# Supplementary Note: Stepwise Redesign of a Two-Helix Contact Surface against a YtkA-like Protein

The surface covered by the binder was an exposed patch of the target built mostly from loops, with a short stretch of strand at its edge. The target was the YtkA-like protein from Methylomagnum ishizawai, and the sequence used may be one domain of it. The binder was a 68-residue minibinder. Structures and binding effects alike were computed; nothing described here was measured.

Target sequence, YtkA-like: MKRDFPLGVPVLCLWAALSIPAPAAASPEPCAGPGLEQRVGGLRVVLAGGSPTPAAVGPNLWTVRIEGRNGKPLAGAAVVLRPFMEAHGHGTVPDHFQGGEEAPGRYRLGPFDLFMPGDWRMEIRVAPRRGRPAAAVFHACIQE

Starting binder sequence: SPADAGLSPEERRRRWEELVVAPMRYAQRYWRRRIRQFRREGDAEALAQAQRYARETQQVIVESYEAQ

Here is the predicted structure of the unmutated complex.
Amino acid sequence: MKRDFPLGVPVLCLWAALSIPAPAAASPEPCAGPGLEQRVGGLRVVLAGGSPTPAAVGPNLWTVRIEGRNGKPLAGAAVVLRPFMEAHGHGTVPDHFQGGEEAPGRYRLGPFDLFMPGDWRMEIRVAPRRGRPAAAVFHACIQE
Amino acid sequence: SPADAGLSPEERRRRWEELVVAPMRYAQRYWRRRIRQFRREGDAEALAQAQRYARETQQVIVESYEAQ
């Protein structure tokens, strides 16, 4: 643990400073960018908003819109968010968040604390009042 | 994890330190900051919750070392 911190700091080159390349986008491995919409089980689940945007380390609040098979807002559903980091094998605390319906078919999720950077698998389970439950999966790619 | 199949023991330990320990230490620093904030604000409910999260983060680290 106290070994293998190889630090190589190259000598500064003032001549090259004028053409510094942009830093590479974070998270090459399995961090998928967030999708805005998922279709599951005849439902359309749309990530309609978030605070902050983009999602970041710290408290986050998501708004999702859910439409049923008929294309109309799906009111009265039970909606549960479960954030999970597959790479690390843990979720948030608490490990799930019940959504509150703020308008027909529009559900608020959170606030939830994403306490470290990386790829968070955001599972949104939707149980309609009538019909079978379904789960939509989004990915929150969290930078430091 | 099955994703580690084919790695040497040293490579597995390095990946584990990188993917589990380092991020969880970042999480510990995060919850310590939130605890200080809630203490200053006098928000007892948020403080108790943040203290629980900090303990759970530490437990993940301890259990990860025990599994090695």

The patch comprised target strand residues G89 and H90 and target loop residues V57 to P59, H88, V93, P94, F97 and P111 to P117. Most of these are nonpolar, which favors burial of greasy or aromatic side chains, while D113 offers a negative charge and a hydrogen-bonding partner. The starting binder had no reliably modelled placement on the target, so its contacts could not be assigned. At each step, replacements were made in the parent sequence, meaning the best design so far, and were kept only if the variant ranked above it.

## 1. Positions 30, 52 and 56

Three binder residues were replaced together: Y to M at position 30 in helix 1, and R to E at position 52 and E to W at position 56 in helix 2. What the old residues touched was unresolved. The triple variant's affinity for the target was estimated to be lower than that of the parent sequence, which was retained. The new contacts were equally unclear. Methionine lacks tyrosine's ring and hydroxyl, which may have contributed, but the three effects could not be separated.

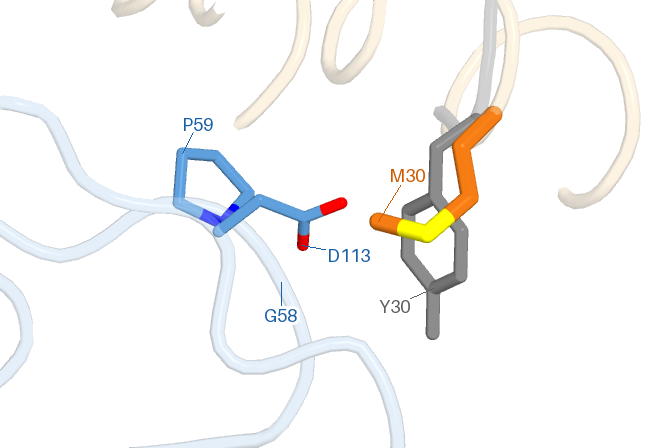
Close-up of Y to M at position 30, old side chain gray and new one orange, with target residues G58, P59 and D113 in blue. Dashes in these pictures mark polar contacts in a single prediction; the text follows the consensus of the predictions, so the two can differ.

## 2. Positions 30 and 34

Helix 1 of the binder received Y to T at position 30 and R to K at position 34. Neither original residue had an assignable contact. Set against the parent sequence, the double variant was predicted to be inferior in binding, and the parent stood. The model gave no dependable contacts for T30 or K34. Since lysine preserves the positive charge, the loss of the aromatic ring at position 30 is the likelier cause, though this pairing did not prove it.

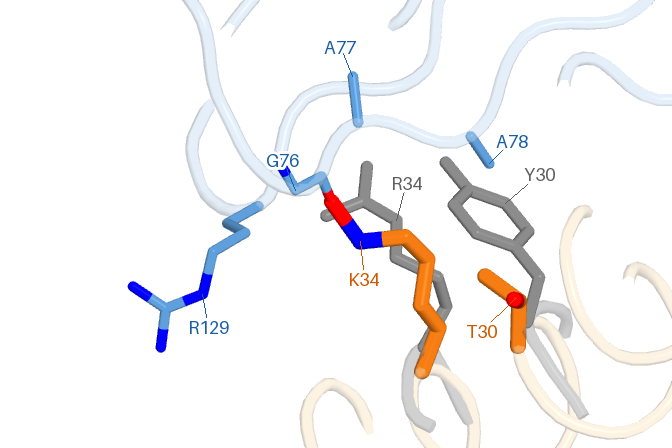
Close-up of Y to T at position 30 and R to K at position 34, with target residues G76, A77, A78 and R129.

## 3. Position 27

A single replacement, A to V at position 27, enlarged a small side chain in helix 1 of the binder. The contacts of A27 were not known at this stage. The variant was expected to bind the target less avidly than the parent sequence, so alanine remained. V27 could not be placed with confidence either. The added bulk may have been hard to accommodate.

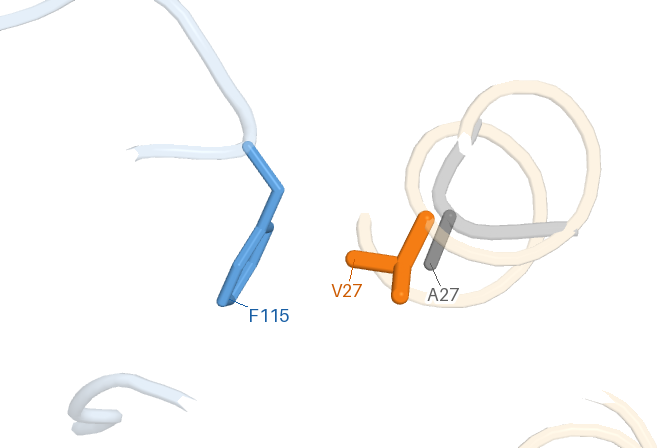
Close-up of A to V at position 27, with target residue F115.

## 4. Position 56

In helix 2 of the binder, E to L at position 56 exchanged a negative charge for a greasy side chain. No contact could be assigned to E56. The variant's affinity for the target was estimated to be close to that of the parent sequence, and the replacement was not carried forward. L56 also lacked a trustworthy placement. The result suggests that the charge of E56 mattered little in this parent.

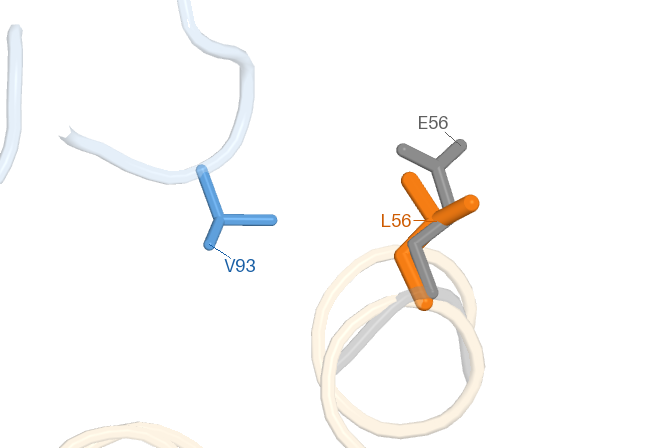
Close-up of E to L at position 56, with target residue V93.

## 5. Position 30

Y to L at position 30 was made alone, replacing an aromatic, hydroxyl-bearing residue of the binder with an aliphatic one. The contacts of Y30 were still undetermined. Set against the parent sequence, the variant was predicted to be inferior in binding, and tyrosine stayed. L30 had no reliable contacts. With no other change present, the loss could be assigned to this position: greasiness alone apparently did not replace a ring with a hydroxyl.

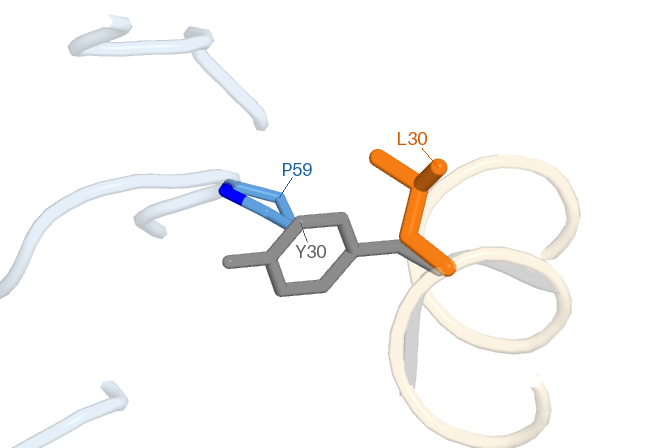
Close-up of Y to L at position 30, with target residue P59.

## 6. Positions 17 and 30

Two helix 1 residues of the binder were replaced: E to Q at position 17, removing a charge, and Y to F at position 30, removing only the hydroxyl. Neither old residue had a known partner. The double variant was expected to bind the target less avidly than the parent sequence, which was kept. The new contacts were unresolved. Loss of the tyrosine hydroxyl is a plausible reason, but the change at position 17 could have shared in it.

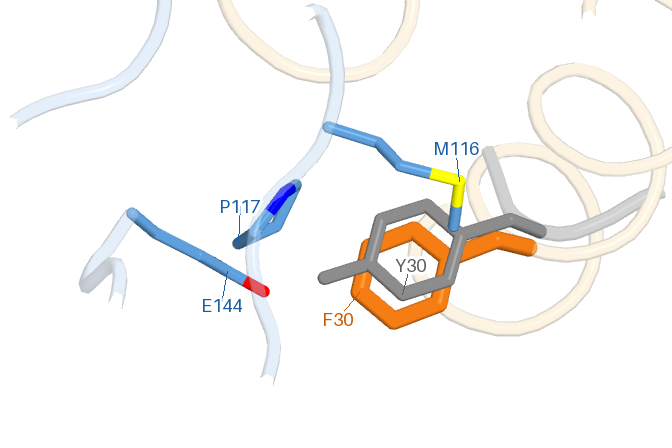
Close-up of Y to F at position 30, with target residues M116, P117 and E144.

## 7. Positions 17 and 19

E to I at position 17 and L to Y at position 19 were introduced together in helix 1 of the binder. The contacts of E17 and L19 could not be established. The double variant's affinity for the target was estimated to be close to that of the parent sequence, and neither replacement was carried forward. I17 and Y19 were no better resolved. Either both positions tolerated the change or opposing effects cancelled; the model could not distinguish these.

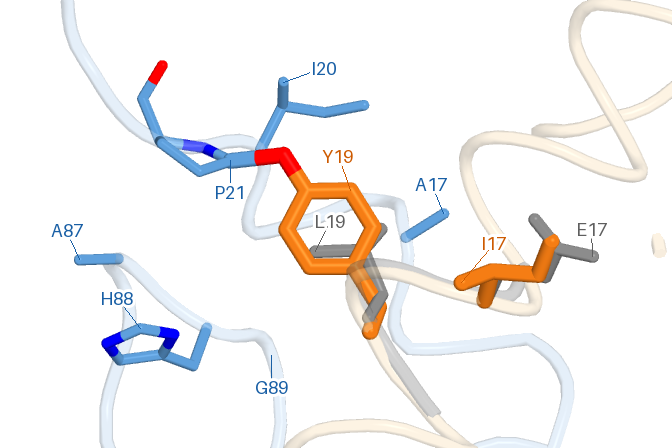
Close-up of L to Y at position 19 and E to I at position 17, with target residues A17, I20, P21, A87, H88 and G89.

## 8. Positions 20 and 30

V to A at position 20 trimmed one helix 1 side chain of the binder, while Y to I at position 30 substituted a branched aliphatic residue for the aromatic one. Their original contacts were unassigned. Set against the parent sequence, the double variant was predicted to be inferior in binding, and the parent was unchanged. No firm contacts emerged for A20 or I30. Isoleucine has neither ring nor hydroxyl, a likely handicap, although the smaller residue at position 20 may also have contributed.

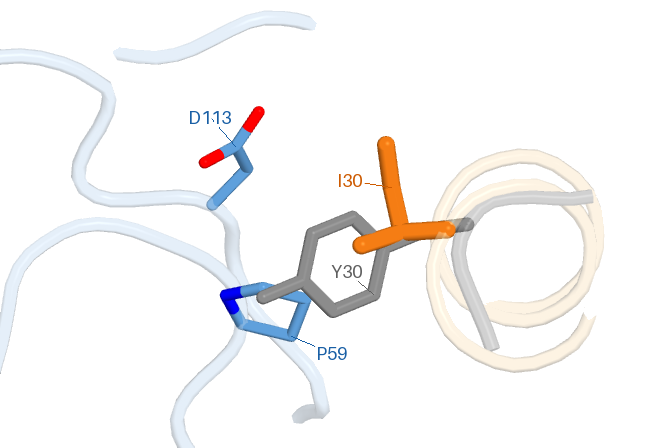
Close-up of Y to I at position 30, with target residues P59 and D113.

## 9. Positions 31 and 53

W to Y at position 31 in helix 1 and Y to R at position 53 in helix 2 altered one residue on each binder helix. The contacts of W31 and Y53 were unknown. The double variant was expected to bind the target far more avidly than the parent sequence; both replacements were carried forward. Contacts could now be assigned. Binder Y31 lay against target D113 and hydrogen-bonded to it. Binder R53 rested on target P94, hydrogen-bonded to the backbone of P111 and formed a salt bridge with D113. Arginine's positive charge suits that acidic residue, but the gain belonged to the pair.

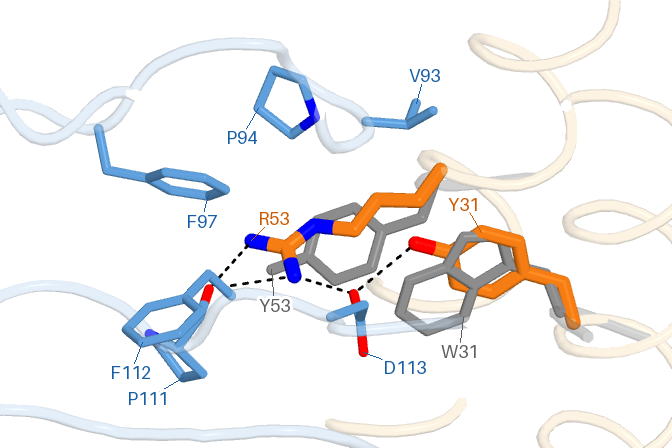
Close-up of Y to R at position 53 and W to Y at position 31, with target residues V93, P94, F97, P111, F112 and D113.

## 10. Positions 18 and 53

E to R at position 18 in helix 1 was combined with R to N at position 53 in helix 2. Binder E18 had no lasting target contact, whereas R53 engaged P94, the P111 backbone and D113. The double variant's affinity for the target was estimated to be close to that of the parent sequence, which was retained. The binder adopted a different placement: N53 made only marginal contact with target G91, T92 and V93, and R18 touched nothing steadily. Asparagine cannot form the salt bridge, yet the contacts did not explain why the overall prediction held level.

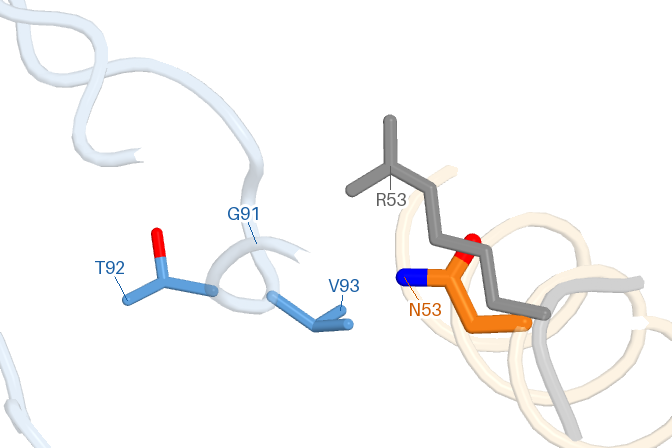
Close-up of R to N at position 53, with target residues G91, T92 and V93.

## 11. Positions 24 and 31

In helix 1 of the binder, M to L at position 24 and Y to M at position 31 were made together. M24 had packed against target V93, and Y31 had both packed against and hydrogen-bonded to D113. Set against the parent sequence, the double variant was predicted to be far inferior in binding, and neither replacement was kept. A dependable placement was lost altogether. Methionine lacks tyrosine's aromatic ring and hydroxyl, a probable weakness at position 31, but the share due to L24 was not isolated.

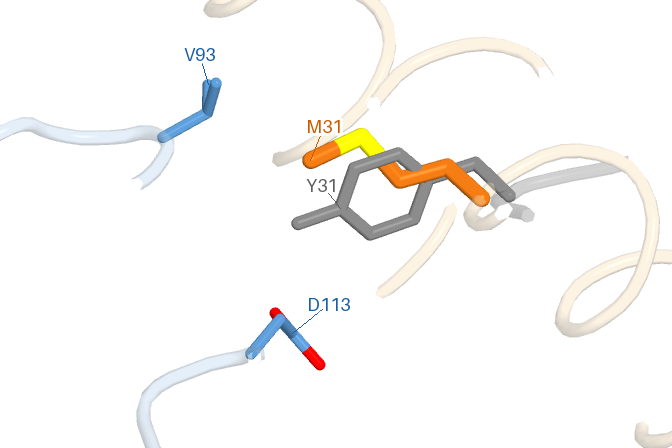
Close-up of Y to M at position 31, with target residues V93 and D113.

## 12. Positions 18, 54 and 66

E to R at position 18 in helix 1, with A to S at position 54 and E to R at position 66 in helix 2, changed three binder residues that had no steady contact with the target. The triple variant was expected to bind the target far more avidly than the parent sequence, and all three replacements were carried forward. R18, S54 and R66 still made no lasting target contact. The contacts therefore did not explain the gain, and it could not be assigned to any one of the three.

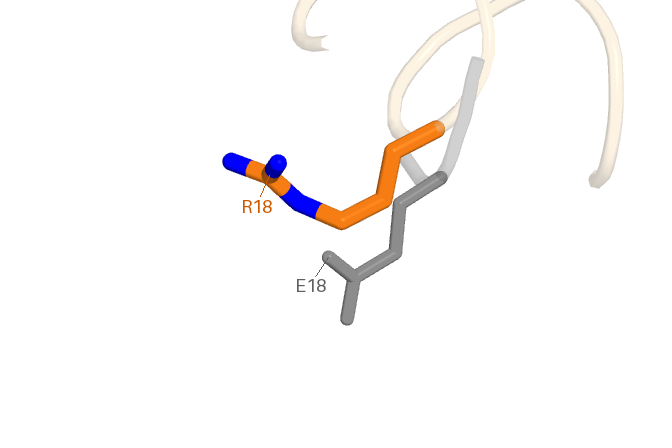
Close-up of E to R at position 18; no target residue is close enough to be drawn.

## 13. Position 56

E to V at position 56 placed a small, greasy residue in helix 2 of the binder. E56 had only grazed target V93 and P94. The variant's affinity for the target was estimated to be far lower than that of the parent sequence, so glutamate remained. V56 did pack against V93, but the binder's placement shifted. One greasy contact evidently did not compensate for the change elsewhere, and the model did not show precisely what was lost.

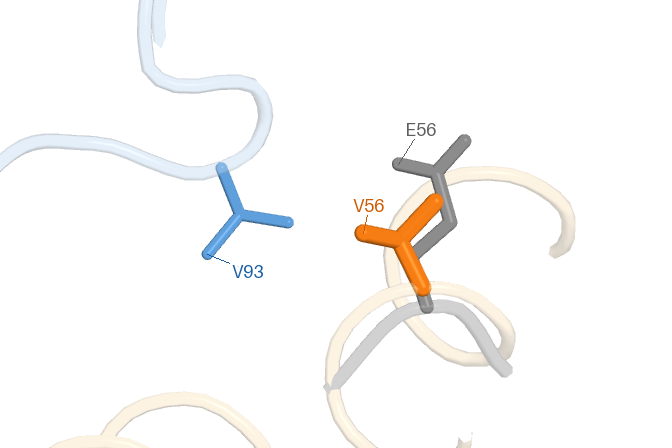
Close-up of E to V at position 56, with target residue V93.

## 14. Position 31

Y to F at position 31 removed a single hydroxyl from helix 1 of the binder. In the current parent, Y31 packed against target D113, hydrogen-bonded to it, and hydrogen-bonded to the backbone of V93. Set against the parent sequence, the variant was predicted to be superior in binding, and phenylalanine was carried forward. F31 kept the packing on D113 but lost both hydrogen bonds. A plausible reading is that the less polar ring was easier to bury, which outweighed those bonds.

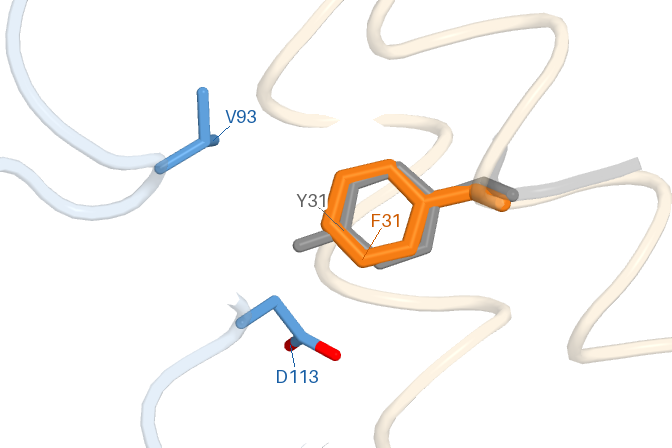
Close-up of Y to F at position 31, with target residues V93 and D113.

## 15. Positions 36 and 53

R to Q at position 36 in helix 1 accompanied R to N at position 53 in helix 2. Binder R36 had no steady target contact; R53 packed on P94, hydrogen-bonded to the P111 backbone and paired with D113 in a salt bridge. The double variant was expected to bind the target far less avidly than the parent sequence, which stood. N53 retained only a hydrogen bond to D113, and Q36 remained without a lasting contact. Loss of arginine's charge and reach is the likely reason, although Q36 was also present.

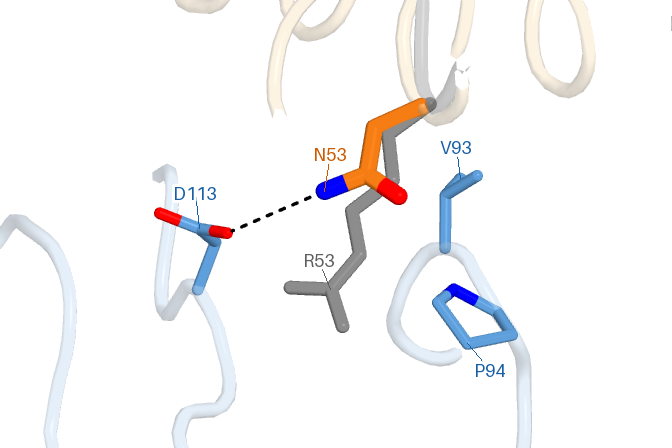
Close-up of R to N at position 53, with target residues V93, P94 and D113.

## 16. Positions 23 and 30

P to T at position 23 and Y to S at position 30 both fell in helix 1 of the binder. P23 had packed on target H90, while Y30 had packed on G58, D113 and F115 and hydrogen-bonded to D113. The double variant's affinity for the target was estimated to be far lower than that of the parent sequence, and neither replacement was kept. No reliable placement remained. Serine is too small to replace tyrosine's broad aromatic surface, a likely contributor alongside the change at position 23.

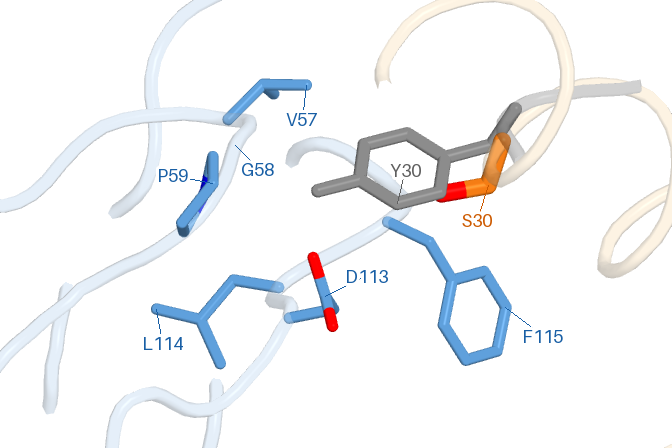
Close-up of Y to S at position 30, with target residues V57, G58, P59, D113, L114 and F115.

## Final design and lessons

The best design overall was the step 14 variant, carrying R18, F31, R53, S54 and R66. It was predicted to bind far better than the starting binder, with a confidently modelled interface.

Final binder sequence: SPADAGLSPEERRRRWERLVVAPMRYAQRYFRRRIRQFRREGDAEALAQAQRRSRETQQVIVESYRAQ

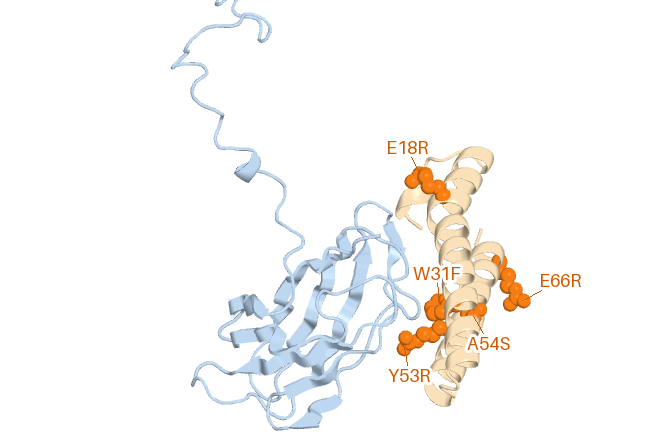
The whole final complex, target pale blue and binder pale orange, with the side chains that differ from the start shown as orange spheres.

For this target, the predictions favored a binder that presents helix 1 to the nonpolar loops and brings a positive charge from helix 2 to target D113. Position 30 called for tyrosine: its ring packed on G58, D113 and F115, and it hydrogen-bonded to D113. Every substitute tried there ranked lower, though only leucine was tested alone. Position 31 favored an aromatic residue, with phenylalanine ahead of tyrosine; methionine fared badly, but alongside a change at position 24.

Position 53 favored arginine, which reached P94, the P111 backbone and D113. Asparagine was much worse in one pairing and neutral in another, so the preference is strong but not cleanly isolated. Around these, P23 packed on H90, M24 on V93, Y26 on F115 and M116, and A27 on F115. Keeping position 27 small was favored, since valine ranked lower there.

Position 56 is best left as glutamate: valine was far worse in a later parent, even though leucine had been neutral in the starting one. Replacements away from the interface, at positions 18, 54 and 66, brought a large predicted gain together, for reasons the contacts did not reveal. The changes to avoid are those that strip the aromatic ring from position 30, and probably those that remove the ring at position 31 or the positive charge at position 53.